Side-chain changes in a minibinder against the CRIC domain

A helical protein surface that mixes nonpolar side chains with charged and polar ones poses a double problem: a binder has to cover the former while leaving the latter with partners or access to water. The target here was such a surface, on the CRIC domain of the human CNK3/IPCEF1 fusion protein. The binder had 63 residues, with two helices joined by a loop. All structures and changes in binding were predicted, and none was measured.

Target sequence: NMKNLVLKLRASSHNLQNYISSRRKSPAYDGNTSRKAPNEFLTSVVELIGAAKALLAWLDRAPFTGITDFSVTKNKIIQLCLDLTTTVQKDCFVA

Starting binder sequence: PLEEVRKYNDDMRKRAIRNGASAEPSGEAAHIKDPEEQVAYLAKLIEKQADILLDKAEKRGLN

Predicted complex (target, then binder):
């Protein structure tokens, strides 16, 4: 159901945020793979966006498709996912 | 995993077009210089929107 999908998304988001926070406190970011994002980071991103996709797919069904208020928020999530994945592709791998 | 990110980006672009919305990134976090901080900020915003959706559904009894 929708609650389980949101809880999974929340957990995935917390995991990604916590990973990034831990990296910022560590000086290791200077001495390692500065040219490539670590696999753990990318895996956490994939988990979050996958959870968002599942939630969006759930909302593609009636009765949600007929409720404009849900459509606005759904489109916001899509836009934020675009921003996030674009940042990962463009800015986390610049040589 | 990077190819999977690219596939999801492409999927979200297609979803935006299907919904009649912009397929271009919004620039919501453009003021943040650190790319990883941009990602953390955007993740938090996605979470907030999902929470709003759940609240709306529960208020309407559509859970």
């Amino acid at each position: 159901n929708m609650k389980n999908l949101v809880l999974k998304l929340r957990a995935s988001s917390h995991n990604l945020q916590n990973y990034i926070s831990s990296r910022r406190k560590s000086p290791a970011y200077d001495g390692n793979t500065s040219r490539k994002a670590p696999n753990e980071f990318l895996t956490s991103v994939v988990e979050l966006i996958g959870a968002a996709k599942a939630l969006l797919a759930w909302l593609d069904r009636a009765p949600f498709t007929g409720i404009t208020d849900f459509s606005v928020t759904k489109n916001k999530i899509i836009q934020l996912c675009l921003d996030l994945t674009t940042t990962v592709q463009k800015d986390c791998f610049v040589a | 995993p990077l190819e999977e990110v690219r596939k999801y980006n492409d999927d979200m672009r297609k979803r935006a077009i299907r919904n009649g919305a912009s397929a271009e990134p919004s620039g919501e976090a453009a003021h943040i210089k650190d790319p990883e901080e941009q990602v953390a900020y955007l993740a938090k915003l996605i979470e907030k929107q999902a929470d709003i959706l759940l609240d709306k559904a529960e208020k309407r009894g559509l859970n």

Each mutant was made from the current lead, initially the starting binder, and replaced it only if predicted affinity was higher. Mutations always refer to the binder.

The first mutant combined p.Val5Ser, p.Ile46Met and p.Asn63Lys, and its predicted affinity was lower. In the binder's first helix, Ser5 traded nonpolar contact with target Thr85, Val88 and Gln89 for hydrogen bonding to Gln89. Met46, in the second helix, added target Leu48, and the terminal Lys63 made backbone hydrogen bonds with target Met2 and Trp58. The packing lost at position 5 may have outweighed these gains.

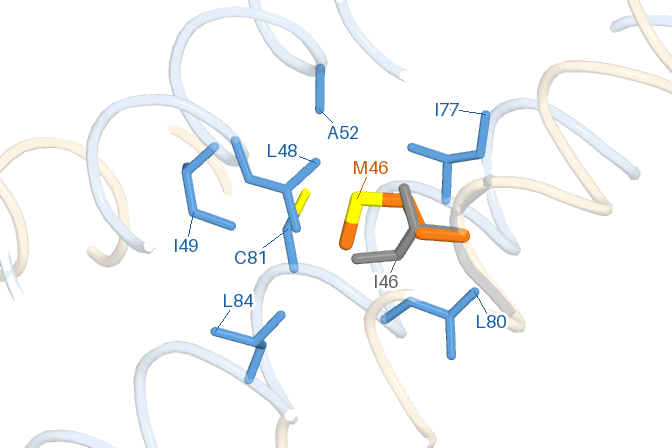
The p.Ile46Met site near target Leu48, Leu80 and Cys81, with the old side chain gray, the new one orange and target residues blue. Only one of the repeated predictions is pictured each time, with dashes for its possible hydrogen bonds; the text counts only contacts that most of the models share.

With p.Asn9His and p.Asp34Gln, computed binding was essentially unchanged. Binder His9 kept the hydrogen bond to target Thr85 and met Leu82, but left Thr86 and Gln89, perhaps an even exchange. Binder loop residue 34 had only grazed the target and now made no lasting contact.

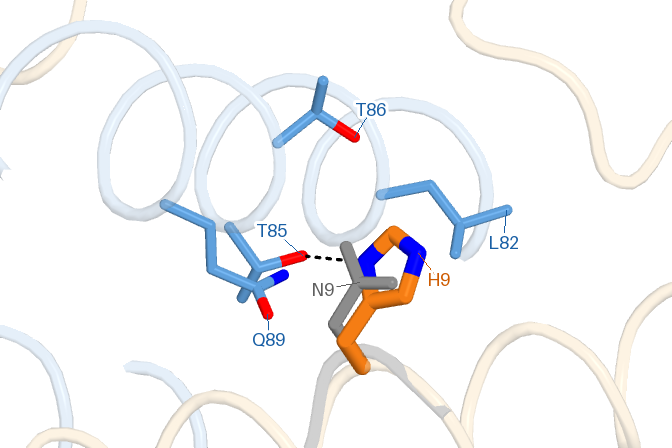
The p.Asn9His site with target Leu82, Thr85, Thr86 and Gln89.

The predicted effect of p.Pro25His with p.Ala43Asn was about neutral. Binder Asn43 hydrogen-bonded to target Ser13 and reached Leu16 and Leu48. In the binder's loop, His25 gained a hydrogen bond to target Asp83 while Ser26 lost its bonding to that residue, so gains and losses may have cancelled.

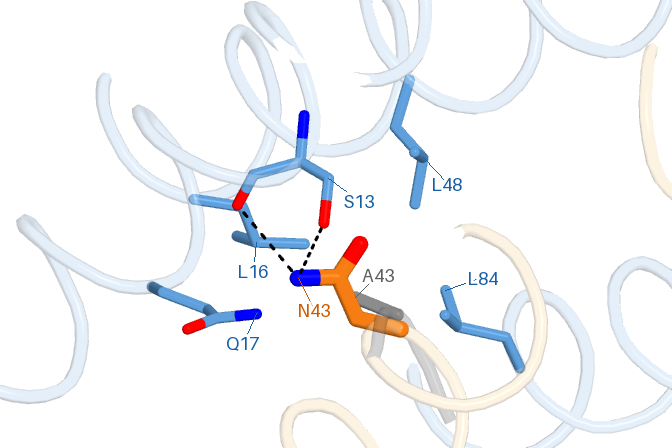
The p.Ala43Asn site with target Ser13, Leu16 and Leu48.

Next came p.Arg13Lys and p.Leu54Ala, and predicted affinity was higher, making this the current lead. Binder Lys13 rested against target Leu82, which arginine had only brushed. The smaller Ala54 kept target Val6 but released Lys3. Nearby, binder Leu53 gained target Met2 and Leu55, and binder Asn63 formed a backbone hydrogen bond with that methionine. Less bulk may have let the helix end settle, although neither mutation was tested alone.

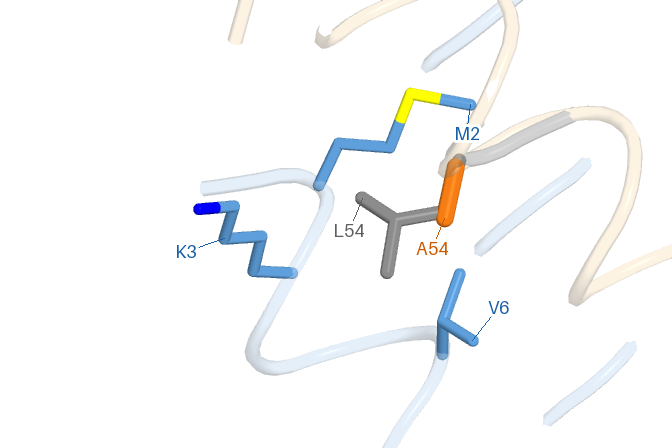
The p.Leu54Ala site with target Met2, Lys3 and Val6.

On introducing p.Glu24Ser and p.Ala43Tyr, computed binding went down sharply. Binder Ser24 preserved the backbone hydrogen bond to target Gln79. Tyr43 reached far beyond the alanine, in among target Leu16, Val45, Leu48 and Leu84, while binder Val39 lost target Leu16 and binder Gln38 lost its hydrogen bond to target Thr87. The ring probably made room for itself at its neighbors' expense.

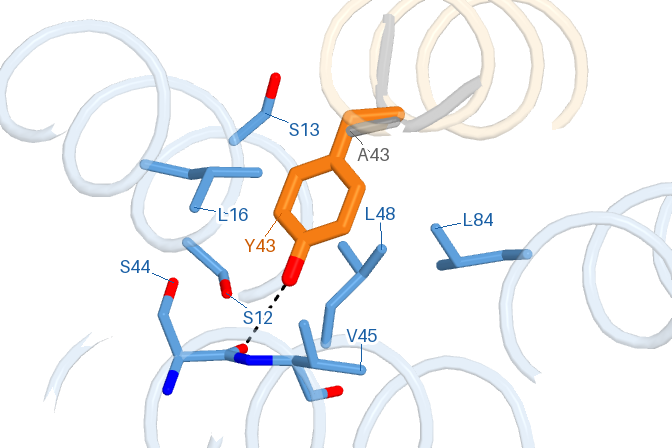
The p.Ala43Tyr site with target Ser13, Leu16, Val45, Leu48 and Leu84.

The mutant carrying p.Gln49His and p.Ala57Tyr was inferior by the score. Both second-helix positions kept their partners, with the histidine adding target Leu80 and the tyrosine adding target Trp58 and Phe64. However, binder Asn19 and Glu24 lost hydrogen bonds to target Asn75 and Gln79, suggesting that the extra bulk shifted the binder.

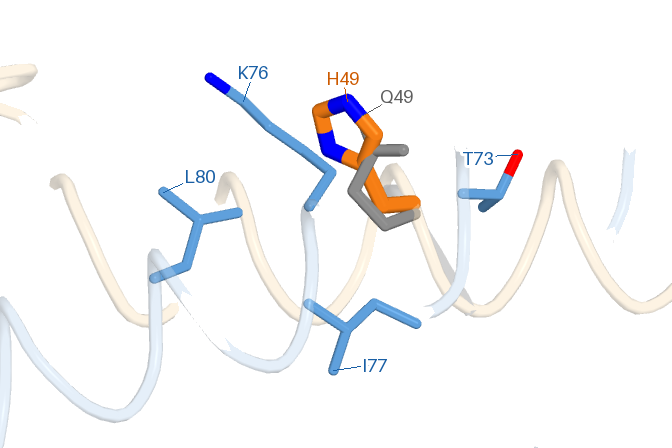
The p.Gln49His site with target Thr73, Lys76, Ile77 and Leu80.

Together, p.Val5Ile and p.Arg15Met had a slightly positive predicted effect, and both were carried forward. Binder Ile5 retained target Thr85 and Val88 and extended to Leu42, Val45 and Val46, a nonpolar patch suited to a larger aliphatic group. Binder Met15 stayed on target Ile78 but gave up Leu56 and the salt bridge to Asp60, which may have limited the gain.

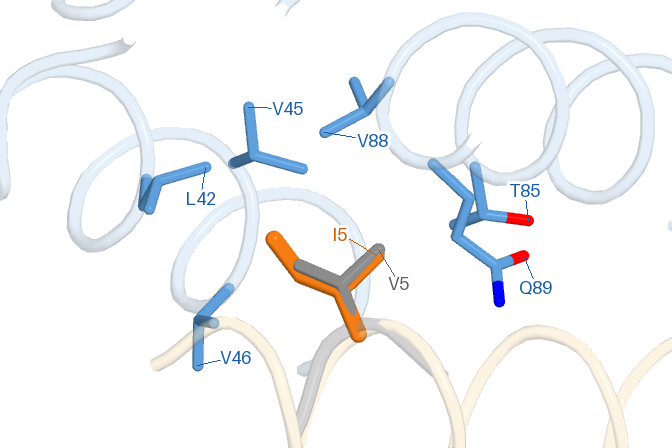
The p.Val5Ile site with target Leu42, Val45, Val46, Thr85 and Val88.

For p.Pro1Leu, p.Ile5Asn and p.Ile46Trp, predicted affinity was much lower. Binder Leu1 added target Asn39 and Thr43, but the polar Asn5 withdrew from target Leu42, Val45 and Val46. Binder Trp46 left target Leu9 and reached Leu48, Ile49, Ala52 and Leu84. Uncovering the nonpolar patch, accommodating the indole, or both could have been responsible.

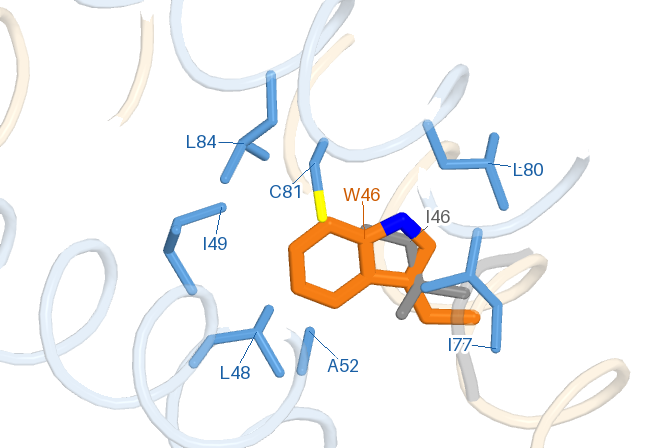
The p.Ile46Trp site with target Leu48, Ile49, Ala52 and Leu84.

With p.Val39Ala and p.Asp51Glu, computed binding held roughly steady, and the lead stayed as it was. Binder Ala39 kept target Phe41 but lost Leu16, Ile20, Leu84 and Thr87, and binder Glu51 did not maintain the salt bridge to target Arg10. The contacts did not explain why these losses were tolerated.

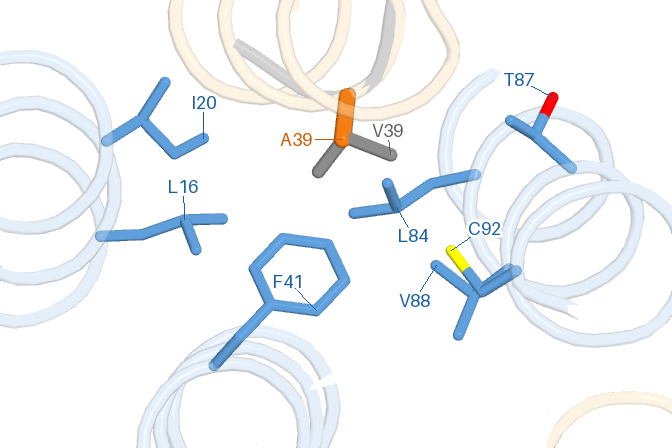
The p.Val39Ala site with target Leu16, Ile20, Phe41, Leu84 and Thr87.

The combination of p.Met15Leu, p.Ala16Met and p.Ala57Val had a negative predicted effect. Binder Leu15 still touched target Ile78, binder Met16 engaged target Ile78 and Gln79, and binder Val57 still lay against target Met2 and Phe70. Elsewhere, binder Met12 lost target Leu56. The mutated sites showed no obvious penalty, though valine's weaker preference for helices may have contributed.

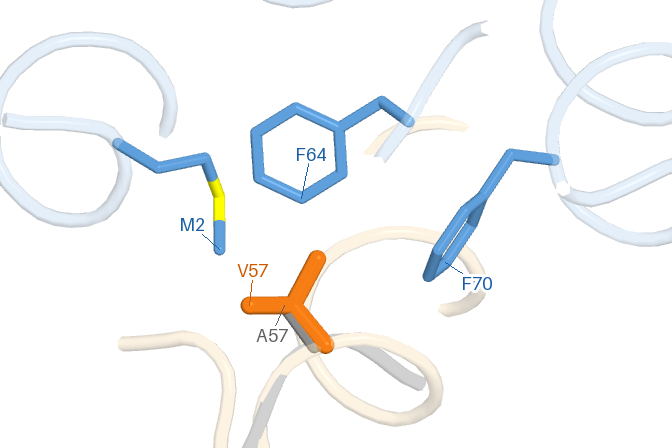
The p.Ala57Val site with target Met2, Phe64 and Phe70.

A mutant with p.Ala30Asp and p.Leu53Ile was slightly superior by the score and became the current lead. Binder loop residue 30 had no persistent target contact in either form. Ile53 kept target Leu59, Phe70 and Thr73 and exchanged Leu55 and Ile77 for Met2. Its different branching may have suited this nonpolar cluster, but the contacts did not clearly account for the small gain.

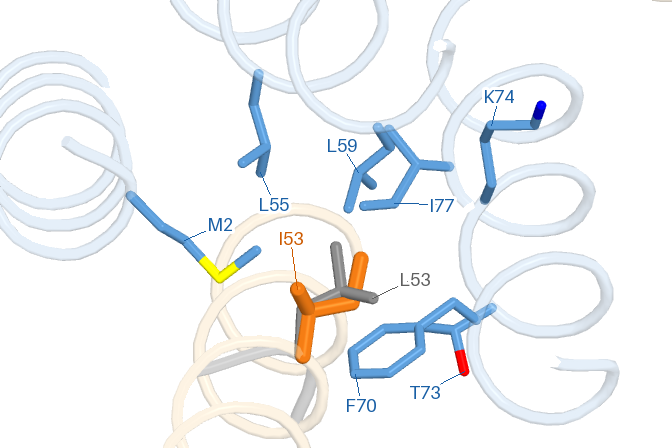
The p.Leu53Ile site with target Met2, Leu55, Leu59, Phe70 and Ile77.

With p.Ala16Phe and p.Ser22His, predicted affinity was far lower. Binder Phe16 lay against target Gln79 and Leu82, which binder Ser22 had skimmed, and His22 found no stable partner. Further along the first helix, Ile5 lost target Val88 and Asp11 lost target Lys53. The phenyl ring may have levered that helix out of position.

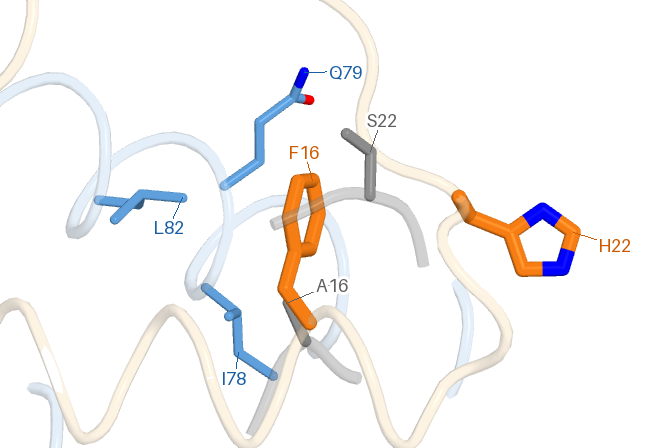
The p.Ala16Phe and p.Ser22His sites with target Ile78, Gln79 and Leu82.

The mutations p.Ala16Pro, p.Glu37Tyr and p.Ile46Val sent computed binding steeply down. Binder Tyr37 gained target Ile20 but forfeited the salt bridge with Arg24, and the shorter Val46 no longer reached target Cys81. Proline, which lacks a backbone NH, could also have distorted the first helix. These possible costs could not be separated.

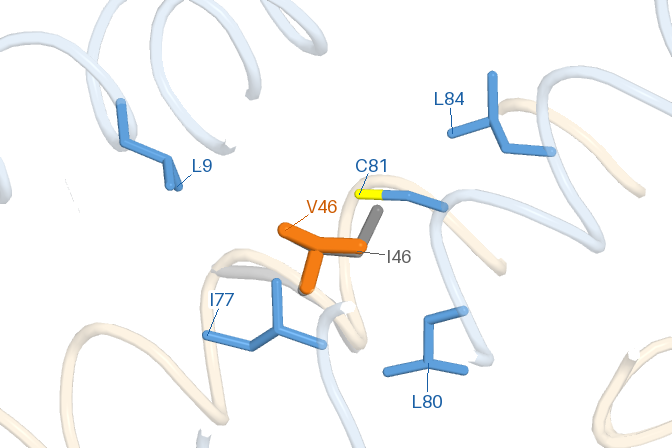
The p.Ile46Val site with target Leu9, Leu80 and Cys81.

For p.Pro25Tyr with p.Asn63Phe, the predicted effect was negative. Binder Tyr25 added target Asp83, while the adjacent Glu24 lost its backbone hydrogen bond to target Gln79. Binder Phe63 leaned on target Met2 and Lys3 but lacked the backbone hydrogen bonds to Met2 and Trp58. Aromatic contact seemed a poor replacement for these polar links.

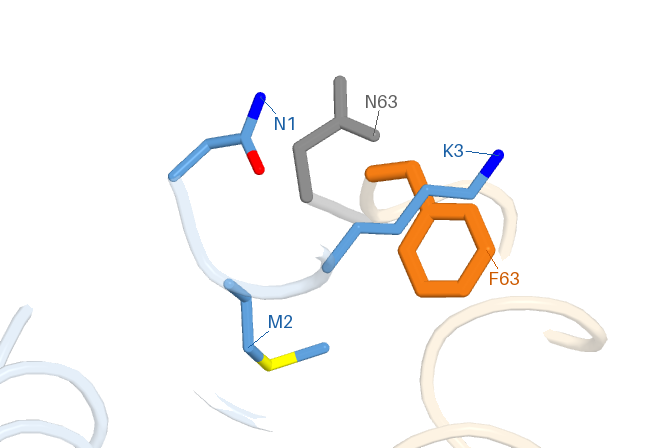
The p.Asn63Phe site with target Asn1, Met2 and Lys3.

Combining p.Tyr8Arg, p.Met12Phe and p.Ser26Asn lowered predicted affinity. Binder Tyr8 had covered target Val46, Ile49, Gly50 and Lys53. Arginine kept the packing against Ile49 alone and brought a positive charge near Lys53, probably a repulsive pairing. Binder Phe12 swapped target Lys53 and Leu56 for Ile49 and Thr85, and binder Asn26 retained just the backbone hydrogen bond to target Asp83.

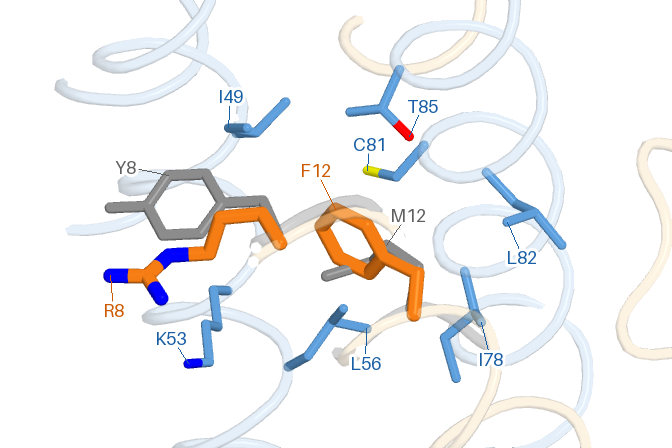
The p.Met12Phe and p.Tyr8Arg sites with target Ile49, Lys53, Cys81 and Leu82.

The pair p.Met15Phe and p.Lys44Tyr left computed binding about level and was not kept. Binder Phe15 added target Lys53 to its contact with Ile78, whereas binder Tyr44 only brushed target Gln17, where lysine had rested. These modest changes may have offset each other.

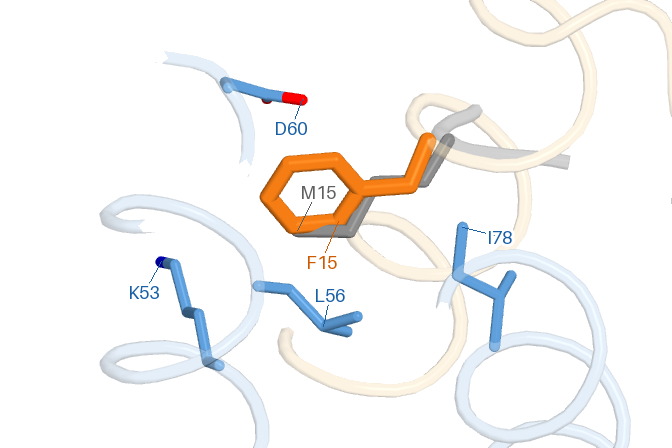
The p.Met15Phe site with target Lys53, Leu56, Asp60 and Ile78.

With p.Arg6Lys, p.Ala21Leu and p.Gln49Lys, computed binding went up, and this mutant became the current lead. Binder residue 6 remained at the fringe of target Gln89. In the loop, Leu21 reached target Asn75 and Ile78, where alanine had made no lasting contact. Binder Lys49 kept target Thr73, Lys76 and Ile77, and binder Gly27 gained a backbone hydrogen bond to target Asp83. A better-seated loop was a plausible cause, though no mutation was isolated.

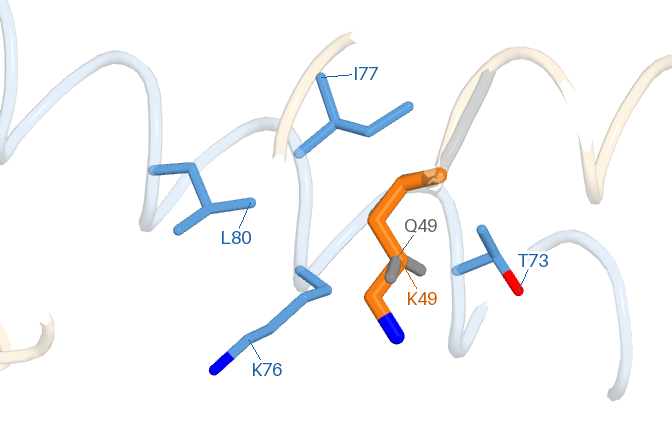
The p.Gln49Lys site with target Thr73, Lys76 and Ile77.

The mutant bearing p.Ala40Gln, p.Lys44Gln and p.Ile46Phe had lower predicted affinity and was not kept. Binder Gln40 stayed on target Ile20 and added hydrogen bonds to Ser21 and the backbone of Gln17, a residue that binder Gln44 also settled against. Binder Phe46 kept target Leu80 and Cys81 but left Leu9 for Leu48, Ala52 and Leu84, much as tryptophan had. Elsewhere, binder Gly27 lost its backbone hydrogen bond to target Asp83. The ring may have fitted less well than isoleucine, though the two glutamines could also have contributed.

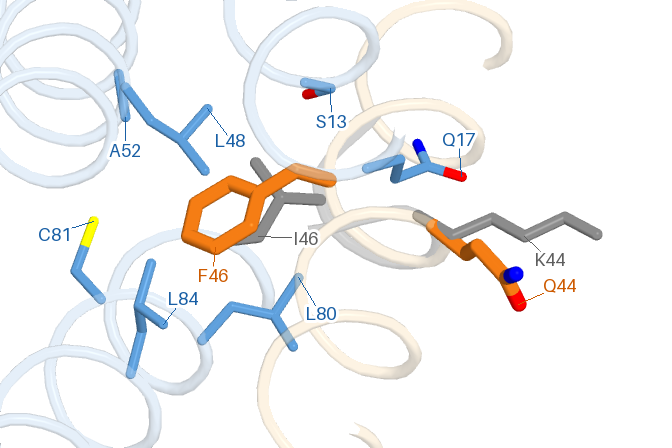
The p.Ile46Phe and p.Lys44Gln sites with target Ser13, Gln17, Leu48, Ala52, Leu80, Cys81 and Leu84.

The lead produced by p.Arg6Lys, p.Ala21Leu and p.Gln49Lys was the best overall, far superior to the start by the score and with a confidently predicted interface. In all, it carried p.Val5Ile, p.Arg6Lys, p.Arg13Lys, p.Arg15Met, p.Ala21Leu, p.Ala30Asp, p.Gln49Lys, p.Leu53Ile and p.Leu54Ala.

Final binder sequence: PLEEIKKYNDDMKKMAIRNGLSAEPSGEADHIKDPEEQVAYLAKLIEKKADIIADKAEKRGLN

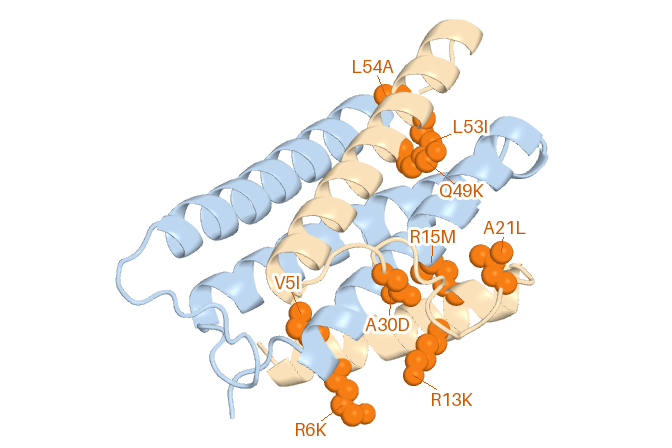
The whole final complex, with the target pale blue, the binder pale orange and side chains that differ from the start as orange spheres.

The predictions favored medium-sized nonpolar side chains on the target's hydrophobic patches, although each preference was inferred from mutations made in groups. On the binder's first helix and loop, this meant Ile5 against target Val45, Val46 and Val88, Tyr8 across target Ile49 and Gly50, and Met12, Met15 and Leu21 around target Ile78. On the second helix, it meant Ile46 against target Leu9, Leu80 and Cys81, and Ile53 against target Met2, Leu59 and Phe70. Polar links framed this core: the binder's loop hydrogen-bonded to target Asp83, its Glu37 paired with target Arg24, and its terminal Asn63 made backbone hydrogen bonds to target Met2 and Trp58.

The favored design had alanine at binder positions 16, 43, 54 and 57, with asparagine tolerated at 43. The predictions argued against a polar residue at binder position 5, arginine at 8, bulk or proline at 16, and tyrosine at 43 or 57. Every mutant that replaced Ile46, whether with a smaller, more flexible or aromatic residue, had lower predicted affinity. Aromatic rings often added contacts, yet no mutant that introduced one improved computed binding.